The target is ribosome hibernation promoting factor from Pseudomonadota.

Target sequence: MMNIQITGHKISITPSIREYILQKFAKIQRHYSQVIDAHVVLEVNKLINKIEITTHLPKKDLHIEVEHSDMYAAIDIIADKMDRQIIRYKEIHSDSIHSGKSLV

Starting minibinder sequence: SSEELKRKAKEIYEELERELKENGEELSEEQIKAIRKFLEKIRILLEAEDADAVKPYYGNAEFTQQVILKSIREDREANQ

The predicted pose of the binder on its target:
Amino acid sequence: MMNIQITGHKISITPSIREYILQKFAKIQRHYSQVIDAHVVLEVNKLINKIEITTHLPKKDLHIEVEHSDMYAAIDIIADKMDRQIIRYKEIHSDSIHSGKSLV
Amino acid sequence: SSEELKRKAKEIYEELERELKENGEELSEEQIKAIRKFLEKIRILLEAEDADAVKPYYGNAEFTQQVILKSIREDREANQ
């Protein structure tokens, strides 16, 4: 389960953009079934959109930032980056008796 | 609903088109370019036959309007 807090810094978080963020991050739960708490911050400065995500996993803290001229594009990019980092986290911290560091 | 999203998109289009026509001399080149690019995207969405298929694009329009209007408002406040 992914618990996402979404904050807008001097900009409104509409129901539509909240739904889009939640939808894009939902795919991560298809690959990682444990609870994830994340804080997403949206910010805009002079027509530049910034999105950042901070999450605290049991053995690692993740922080990712993306800037783009289009906020939905930034959301797509950061979700993909987060997903890749979660996949790597799973590979490093697998529950098997023999951790899987030696994939060729 | 599909009709509500299309109505909101039309309101966004008309507001930004009016801003460009009435206050274009006060806007920066970057703001004008952003508005024109945005209006073309919204025009395409308004002509779409199935608004539900393009629902994320209406949400993007709503947010992009906030971005553009915030930029314009902040420039006006800085010049007051």

All structures and binding effects here are computed rather than measured.

## Mutant 1: R76K

Q: Arg76, on the binder's third helix, has no lasting contact with the target. Does R76K improve predicted binding?

A: Yes. Lys76 makes no steady contact either, but elsewhere binder Lys55 gains a salt bridge with target Glu19. The benefit may be indirect, and the contacts do not show how it arises. This mutant becomes the parent sequence, the best design so far and the basis for further mutation.

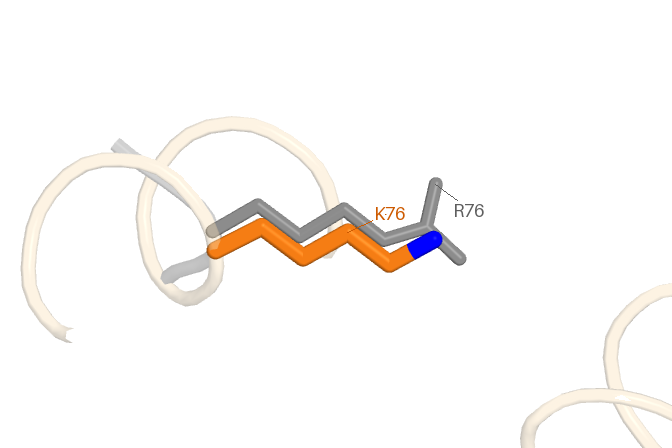
R76K, with no target residue near enough to draw; close-ups show the old side chain in gray, the new in orange and target residues in blue. Each close-up shows one of several predicted models, with close polar atoms joined by dashes; only those that persist from model to model count as bonds in the text.

## Mutant 2: S71V

Q: Binder Ser71, on helix 3, rests against target Leu47. In your view, does S71V make the binder stick better in the model?

A: No, it makes predicted binding much worse. Val71 still meets Leu47, and binder Gln66 gains a hydrogen bond to target Ser12, but the Lys55 salt bridge disappears and binder Phe63 loses target Val44. Valine branches close to the backbone, and that bulk may shift the helix against the target.

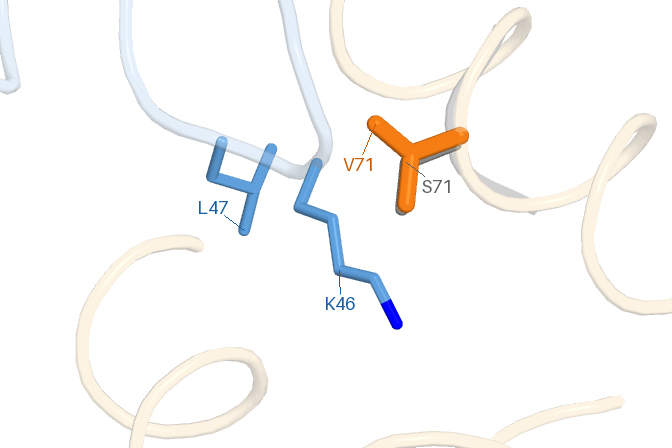
S71V beside target Lys46 and Leu47.

## Mutant 3: Q66S and V67I

Q: On binder helix 3, Gln66 lies against target Ile11 and Ser12 and hydrogen-bonds to the Ser12 backbone, while Val67 touches target Val44 and Leu47. Frankly, is Q66S with V67I good or bad news?

A: Bad news: predicted binding suffers greatly. Ser66 has no steady partner, and Ile67 keeps only Val44. Binder Glu62, Phe63 and Lys70 also lose their packing against target Thr14, Val44 and Lys10, respectively. Serine is probably too short and isoleucine may crowd its site, but their effects cannot be separated.

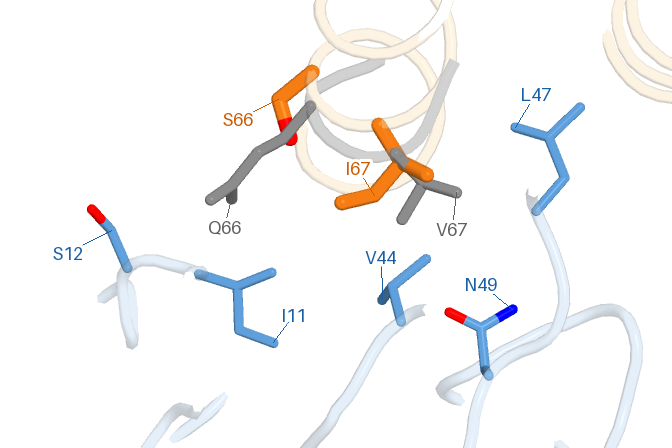
Q66S and V67I with target Ile11, Ser12, Val44, Leu47 and Asn49.

## Mutant 4: G59Y

Q: Gly59, on binder helix 3, just grazes target Ser16 and Tyr72. If the binder carried G59Y, would its predicted binding get stronger?

A: No, it would weaken sharply. Tyr59 packs against Ser16, but binder Lys55 loses target Glu19 and binder Glu62 loses target Thr14. Having no side chain, glycine probably allows a close approach that a large ring obstructs.

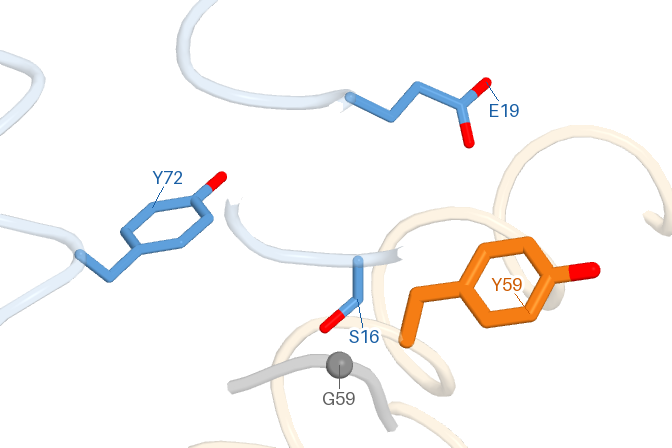
G59Y near target Ser16, Glu19 and Tyr72.

## Mutant 5: K55A and F63L

Q: On binder helix 3, Lys55 pairs with target Glu19, and Phe63 nestles among target Ile11, Ile17, Val44 and Met71. Do K55A and F63L together improve predicted binding?

A: No, they make it far worse. The mutant cannot be placed reliably on the target, so its contacts are unknown. Alanine cannot form a salt bridge, and leucine may underfill the hydrophobic patch that the ring covers. Either loss could be responsible.

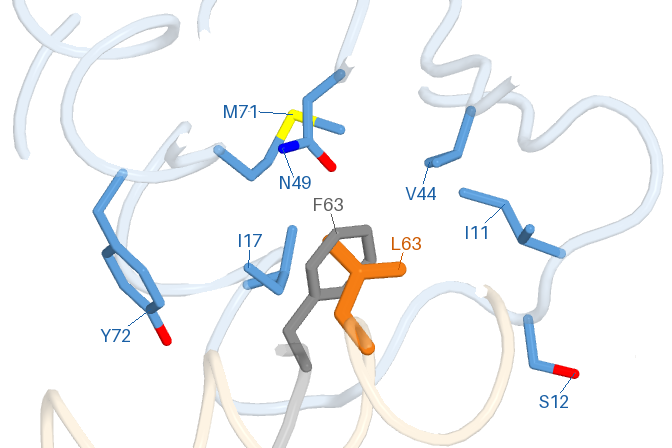
F63L among target residues including Ile11, Ile17, Val44 and Met71.

## Mutant 6: Q31L and F63I

Q: Gln31, on binder helix 2, brushes target Leu47, and binder Phe63 occupies the hydrophobic patch just described. Would you expect Q31L with F63I to make the binder stick better?

A: No, predicted binding is much worse, and again no trustworthy bound arrangement emerges. Both mutants that trade Phe63 for a smaller aliphatic residue fare badly, which suggests that the broad ring matters. Each carries another mutation, however, so neither proves it.

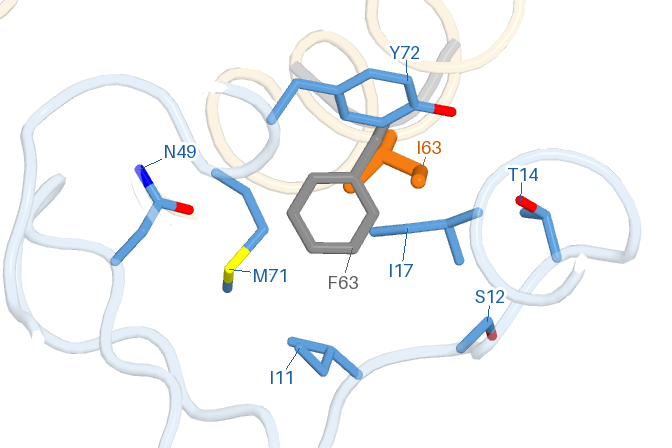
F63I overlaid on the parent sequence's pose, with target residues including Ile11, Ile17, Met71 and Tyr72.

## Mutant 7: S71T

Q: The parent sequence still has Ser71 against target Leu47. Put plainly, is S71T good or bad news?

A: Bad news: computed binding drops steeply. Thr71 keeps the Leu47 contact, so the contacts alone do not explain the drop. Threonine retains a hydroxyl but branches like valine, which points to shape as their shared problem. Such branching may fit poorly here, and it is generally unfavorable in helices.

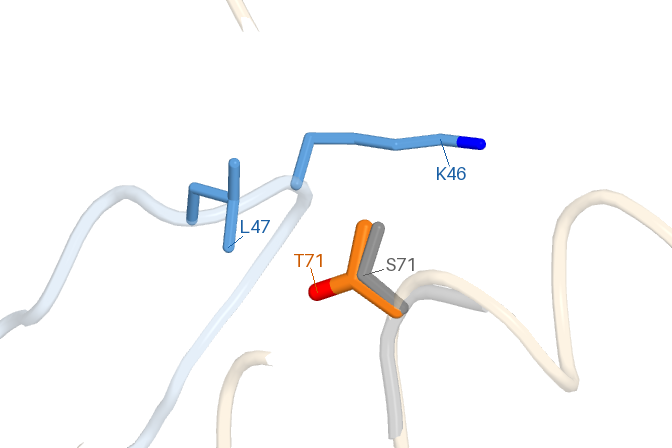
S71T beside target Lys46 and Leu47.

## Mutant 8: K70Q

Q: Lys70, on binder helix 3, lies along target Lys10 and Ile11. If the binder carried K70Q, would its modelled binding get stronger?

A: No, it would weaken instead. Gln70 only skims Lys10 and no longer packs against Ile11. Lysine's long, slender hydrocarbon stem probably offers a packing surface that the shorter amide cannot match.

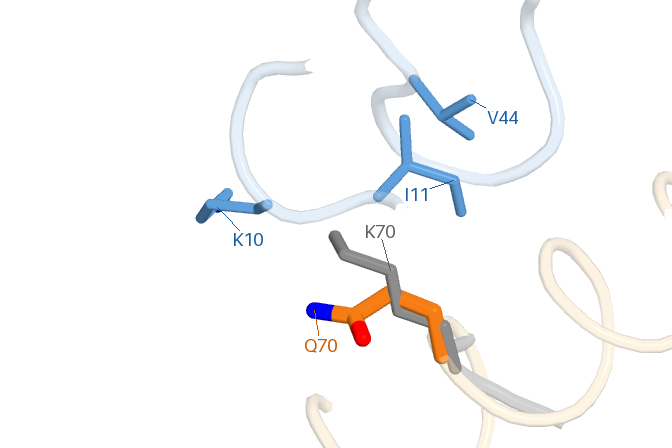
K70Q with target Lys10, Ile11 and Val44.

## Mutant 9: Q66D and V67K

Q: Binder Gln66 engages target Ile11 and Ser12, and binder Val67 sits against target Val44 and Leu47. Do Q66D and V67K improve predicted binding?

A: No, they make it far worse. There is no dependable model of the complex from which to read contacts. Aspartate is shorter than glutamine and lacks its hydrogen-bond donor, while lysine brings a charge to a nonpolar surface. Either or both could be to blame.

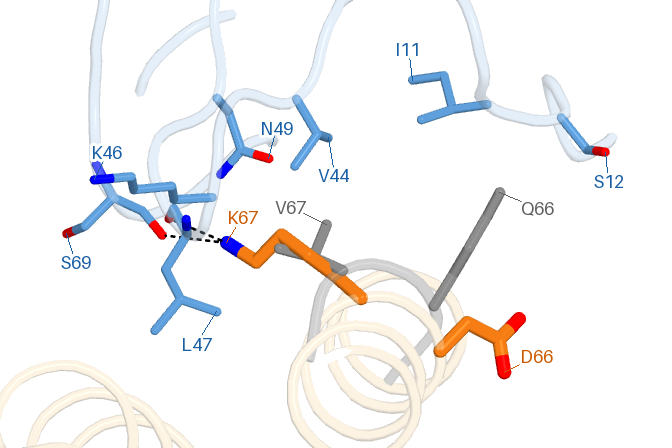
Q66D and V67K with target residues including Ile11, Ser12, Val44 and Leu47.

## Mutant 10: P56V

Q: In the parent sequence, Pro56 on helix 3 makes only glancing contact with target Tyr72. What is your view: does P56V make the binder stick better?

A: Yes, it improves predicted binding. Val56 packs against both Tyr20 and Tyr72 of the target. Its methyl groups probably suit these aromatic rings, and replacing proline also restores a backbone hydrogen-bond donor. The parent sequence now carries R76K and P56V.

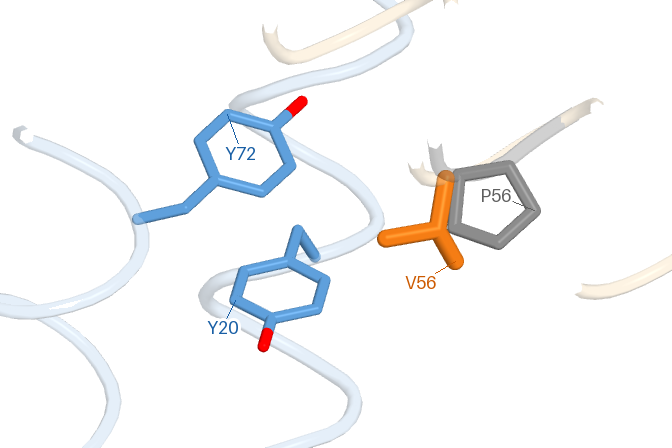
P56V with target Tyr20 and Tyr72.

## Mutant 11: S28T and A53V

Q: Binder Ser28, in a loop, and Ala53, on helix 3, have no stable contact with the target. Frankly, is S28T with A53V good or bad news?

A: It is neutral news for predicted binding. Neither Thr28 nor Val53 engages the target, so their extra bulk probably adds nothing to the interface. The pair is not carried forward.

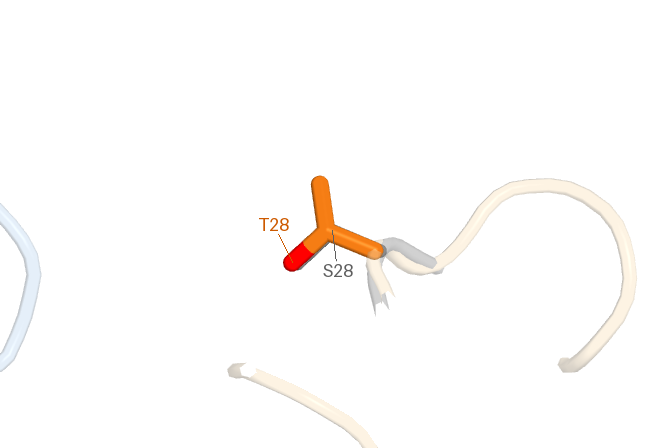
S28T, with no target residue close enough to show.

## Mutant 12: E47T

Q: Glu47, on binder helix 2, has no regular partner on the target. If the binder carried E47T, would its predicted binding get stronger?

A: No, it would stay about the same. Thr47 finds no partner either, suggesting that the negative charge here matters little to the interface. The parent sequence keeps Glu47.

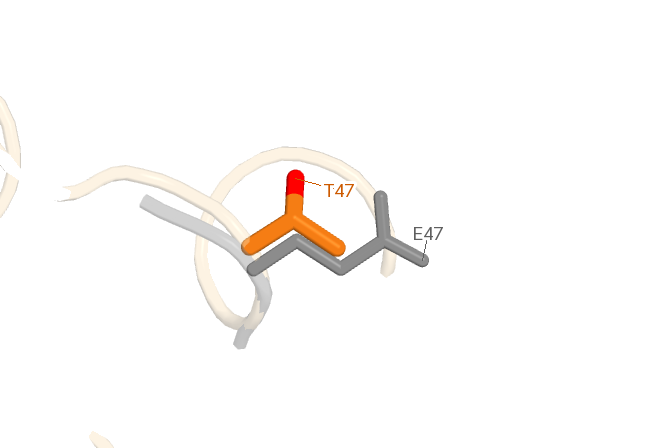
E47T, with no target residue in drawing range.

## Mutant 13: A78E

Q: Ala78, near the end of binder helix 3, makes no sustained target contact. Does A78E improve predicted binding?

A: No, it is roughly neutral, and the mutation is not kept. Glu78 forms no lasting interaction. Binder Lys70 loses its packing against target Ile11, so that contact alone appears to count for little.

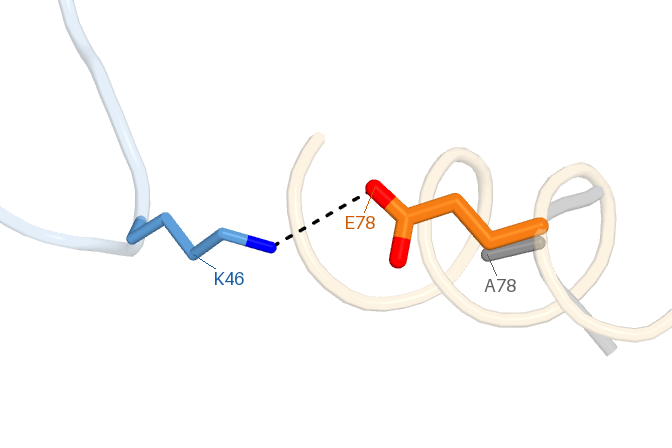
A78E near target Lys46.

## Mutant 14: E47T and Q65K

Q: Neither binder Glu47 on helix 2 nor Gln65 on helix 3 holds on to the target. Would you expect E47T with Q65K to make the binder stick better?

A: No, predicted binding stays roughly where it is, and the parent sequence stands. Both new residues remain unengaged. Neighbors in a helix point about 100 degrees apart, which may be why position 65 tolerates a new charge right beside Gln66.

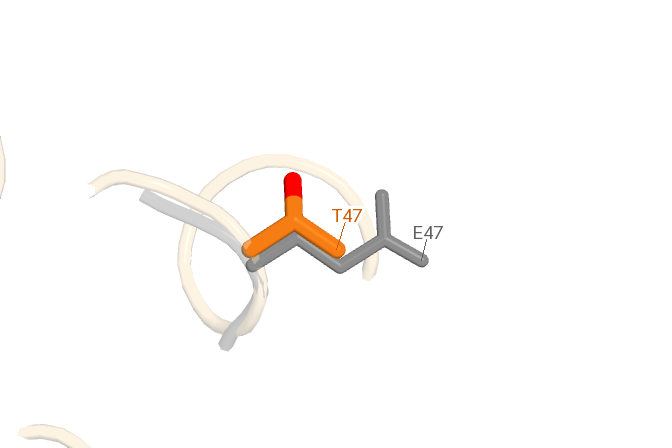
E47T, with no target residue near enough to appear.

## Mutant 15: K70R

Q: In the current parent sequence, Lys70 packs against target Lys10 and Ile11 and hydrogen-bonds to the backbone of target Val44. Put plainly, is K70R good or bad news?

A: Bad news: predicted binding suffers. Arg70 touches Lys10 and hydrogen-bonds to its backbone, but gives up Ile11 and Val44. Positive charge alone is apparently not enough. Since glutamine also does worse, this site probably favors lysine's particular reach and compact tip.

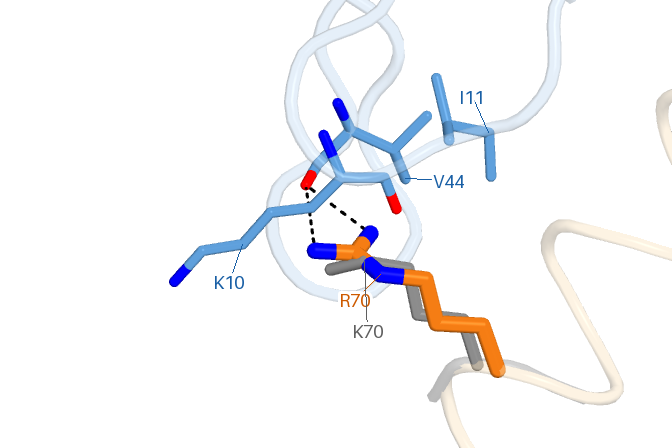
K70R with target Lys10, Ile11 and Val44.

## Mutant 16: Y57L

Q: Tyr57 follows Val56 on binder helix 3 but has no steady target contact. If the binder carried Y57L, would its computed binding get stronger?

A: No, it would stay about the same, so Tyr57 remains. Leu57 is likewise unengaged, and binder Lys70 slips off target Ile11 at no clear cost. The interface seems not to need a ring at position 57.

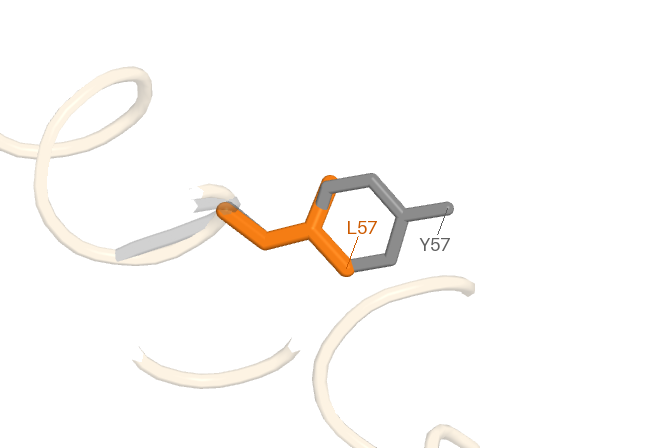
Y57L, with no target residue close enough to draw.

## Mutant 17: E25G

Q: Glu25, on binder helix 1, has no persistent contact with the target. Does E25G improve predicted binding?

A: No, it is roughly neutral and is not adopted. Gly25 gains no contact, and binder Lys70 again loses target Ile11. Glycine can loosen a helix, but any such effect here seems to matter little to the modelled interface.

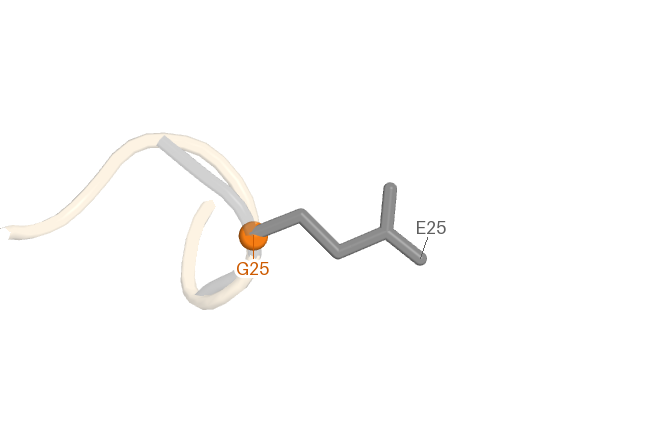
E25G, with no target residue within drawing distance.

## Mutant 18: F38A and A53V

Q: Binder Phe38 on helix 2 and Ala53 on helix 3 both lack stable target contacts. In your view, do F38A and A53V make the binder stick better?

A: Yes, they improve predicted binding, and both join the parent sequence. Neither Ala38 nor Val53 engages the target, so direct contacts do not explain the gain. Removing a bulky ring might let the binder's helices settle differently. A53V is neutral alongside S28T, which hints at a role for F38A, but F38A is never tested alone and the credit belongs to the pair.

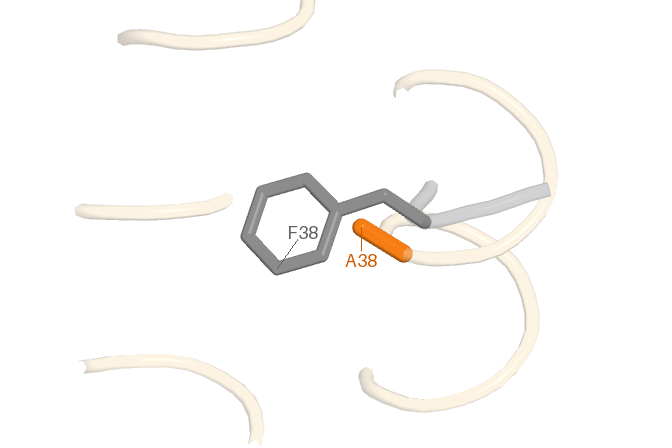
F38A, with no target residue near enough to show.

## What the predictions favor

The best design overall is mutant 18, which carries F38A, A53V, P56V and R76K. It is predicted to bind far better than the starting sequence, and its interface is modelled with confidence.

Final sequence: SSEELKRKAKEIYEELERELKENGEELSEEQIKAIRKALEKIRILLEAEDADVVKVYYGNAEFTQQVILKSIREDKEANQ

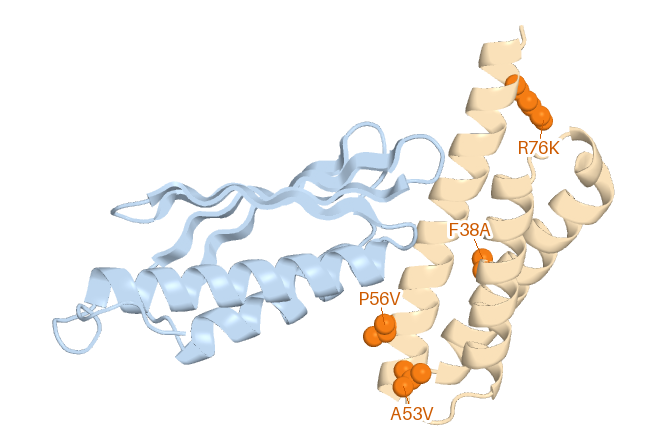
The whole final complex, with the target in pale blue, the binder in pale orange and side chains that differ from the start as orange spheres.

The predictions favor an interface carried by binder helix 3, with a hydrophobic center. That means phenylalanine at 63 against target Ile11, Ile17, Val44 and Met71, valine at 67 against target Val44 and Leu47, and valine at 56 against target Tyr20 and Tyr72. Small residues are preferred at binder Gly59, whose backbone hydrogen-bonds to target Tyr72, and at binder Ser71, next to target Leu47.

Around this center, the models favor polar side chains of suitable reach. Binder Gln66 and Lys70 hydrogen-bond to the target backbone at Ser12 and Val44, respectively, and binder Lys55 pairs with target Glu19. Target Asp70 takes a hydrogen bond from binder Asn60 and a salt bridge from binder Lys41, and target Thr14 meets binder Glu62, though no mutant tests these positions. From helix 2, binder Gln31 and Ala34 add packing against target Leu47.

The predictions argue against a large ring at binder position 59, valine or threonine at 71, and glutamine or arginine at 70. Smaller aliphatic residues at 63, shorter ones at 66 and larger or charged ones at 67 also look risky, although that evidence comes only from paired mutations. Changes outside the contact surface are mostly neutral, but some improve predicted binding, so they are worth exploring while the central contacts are preserved.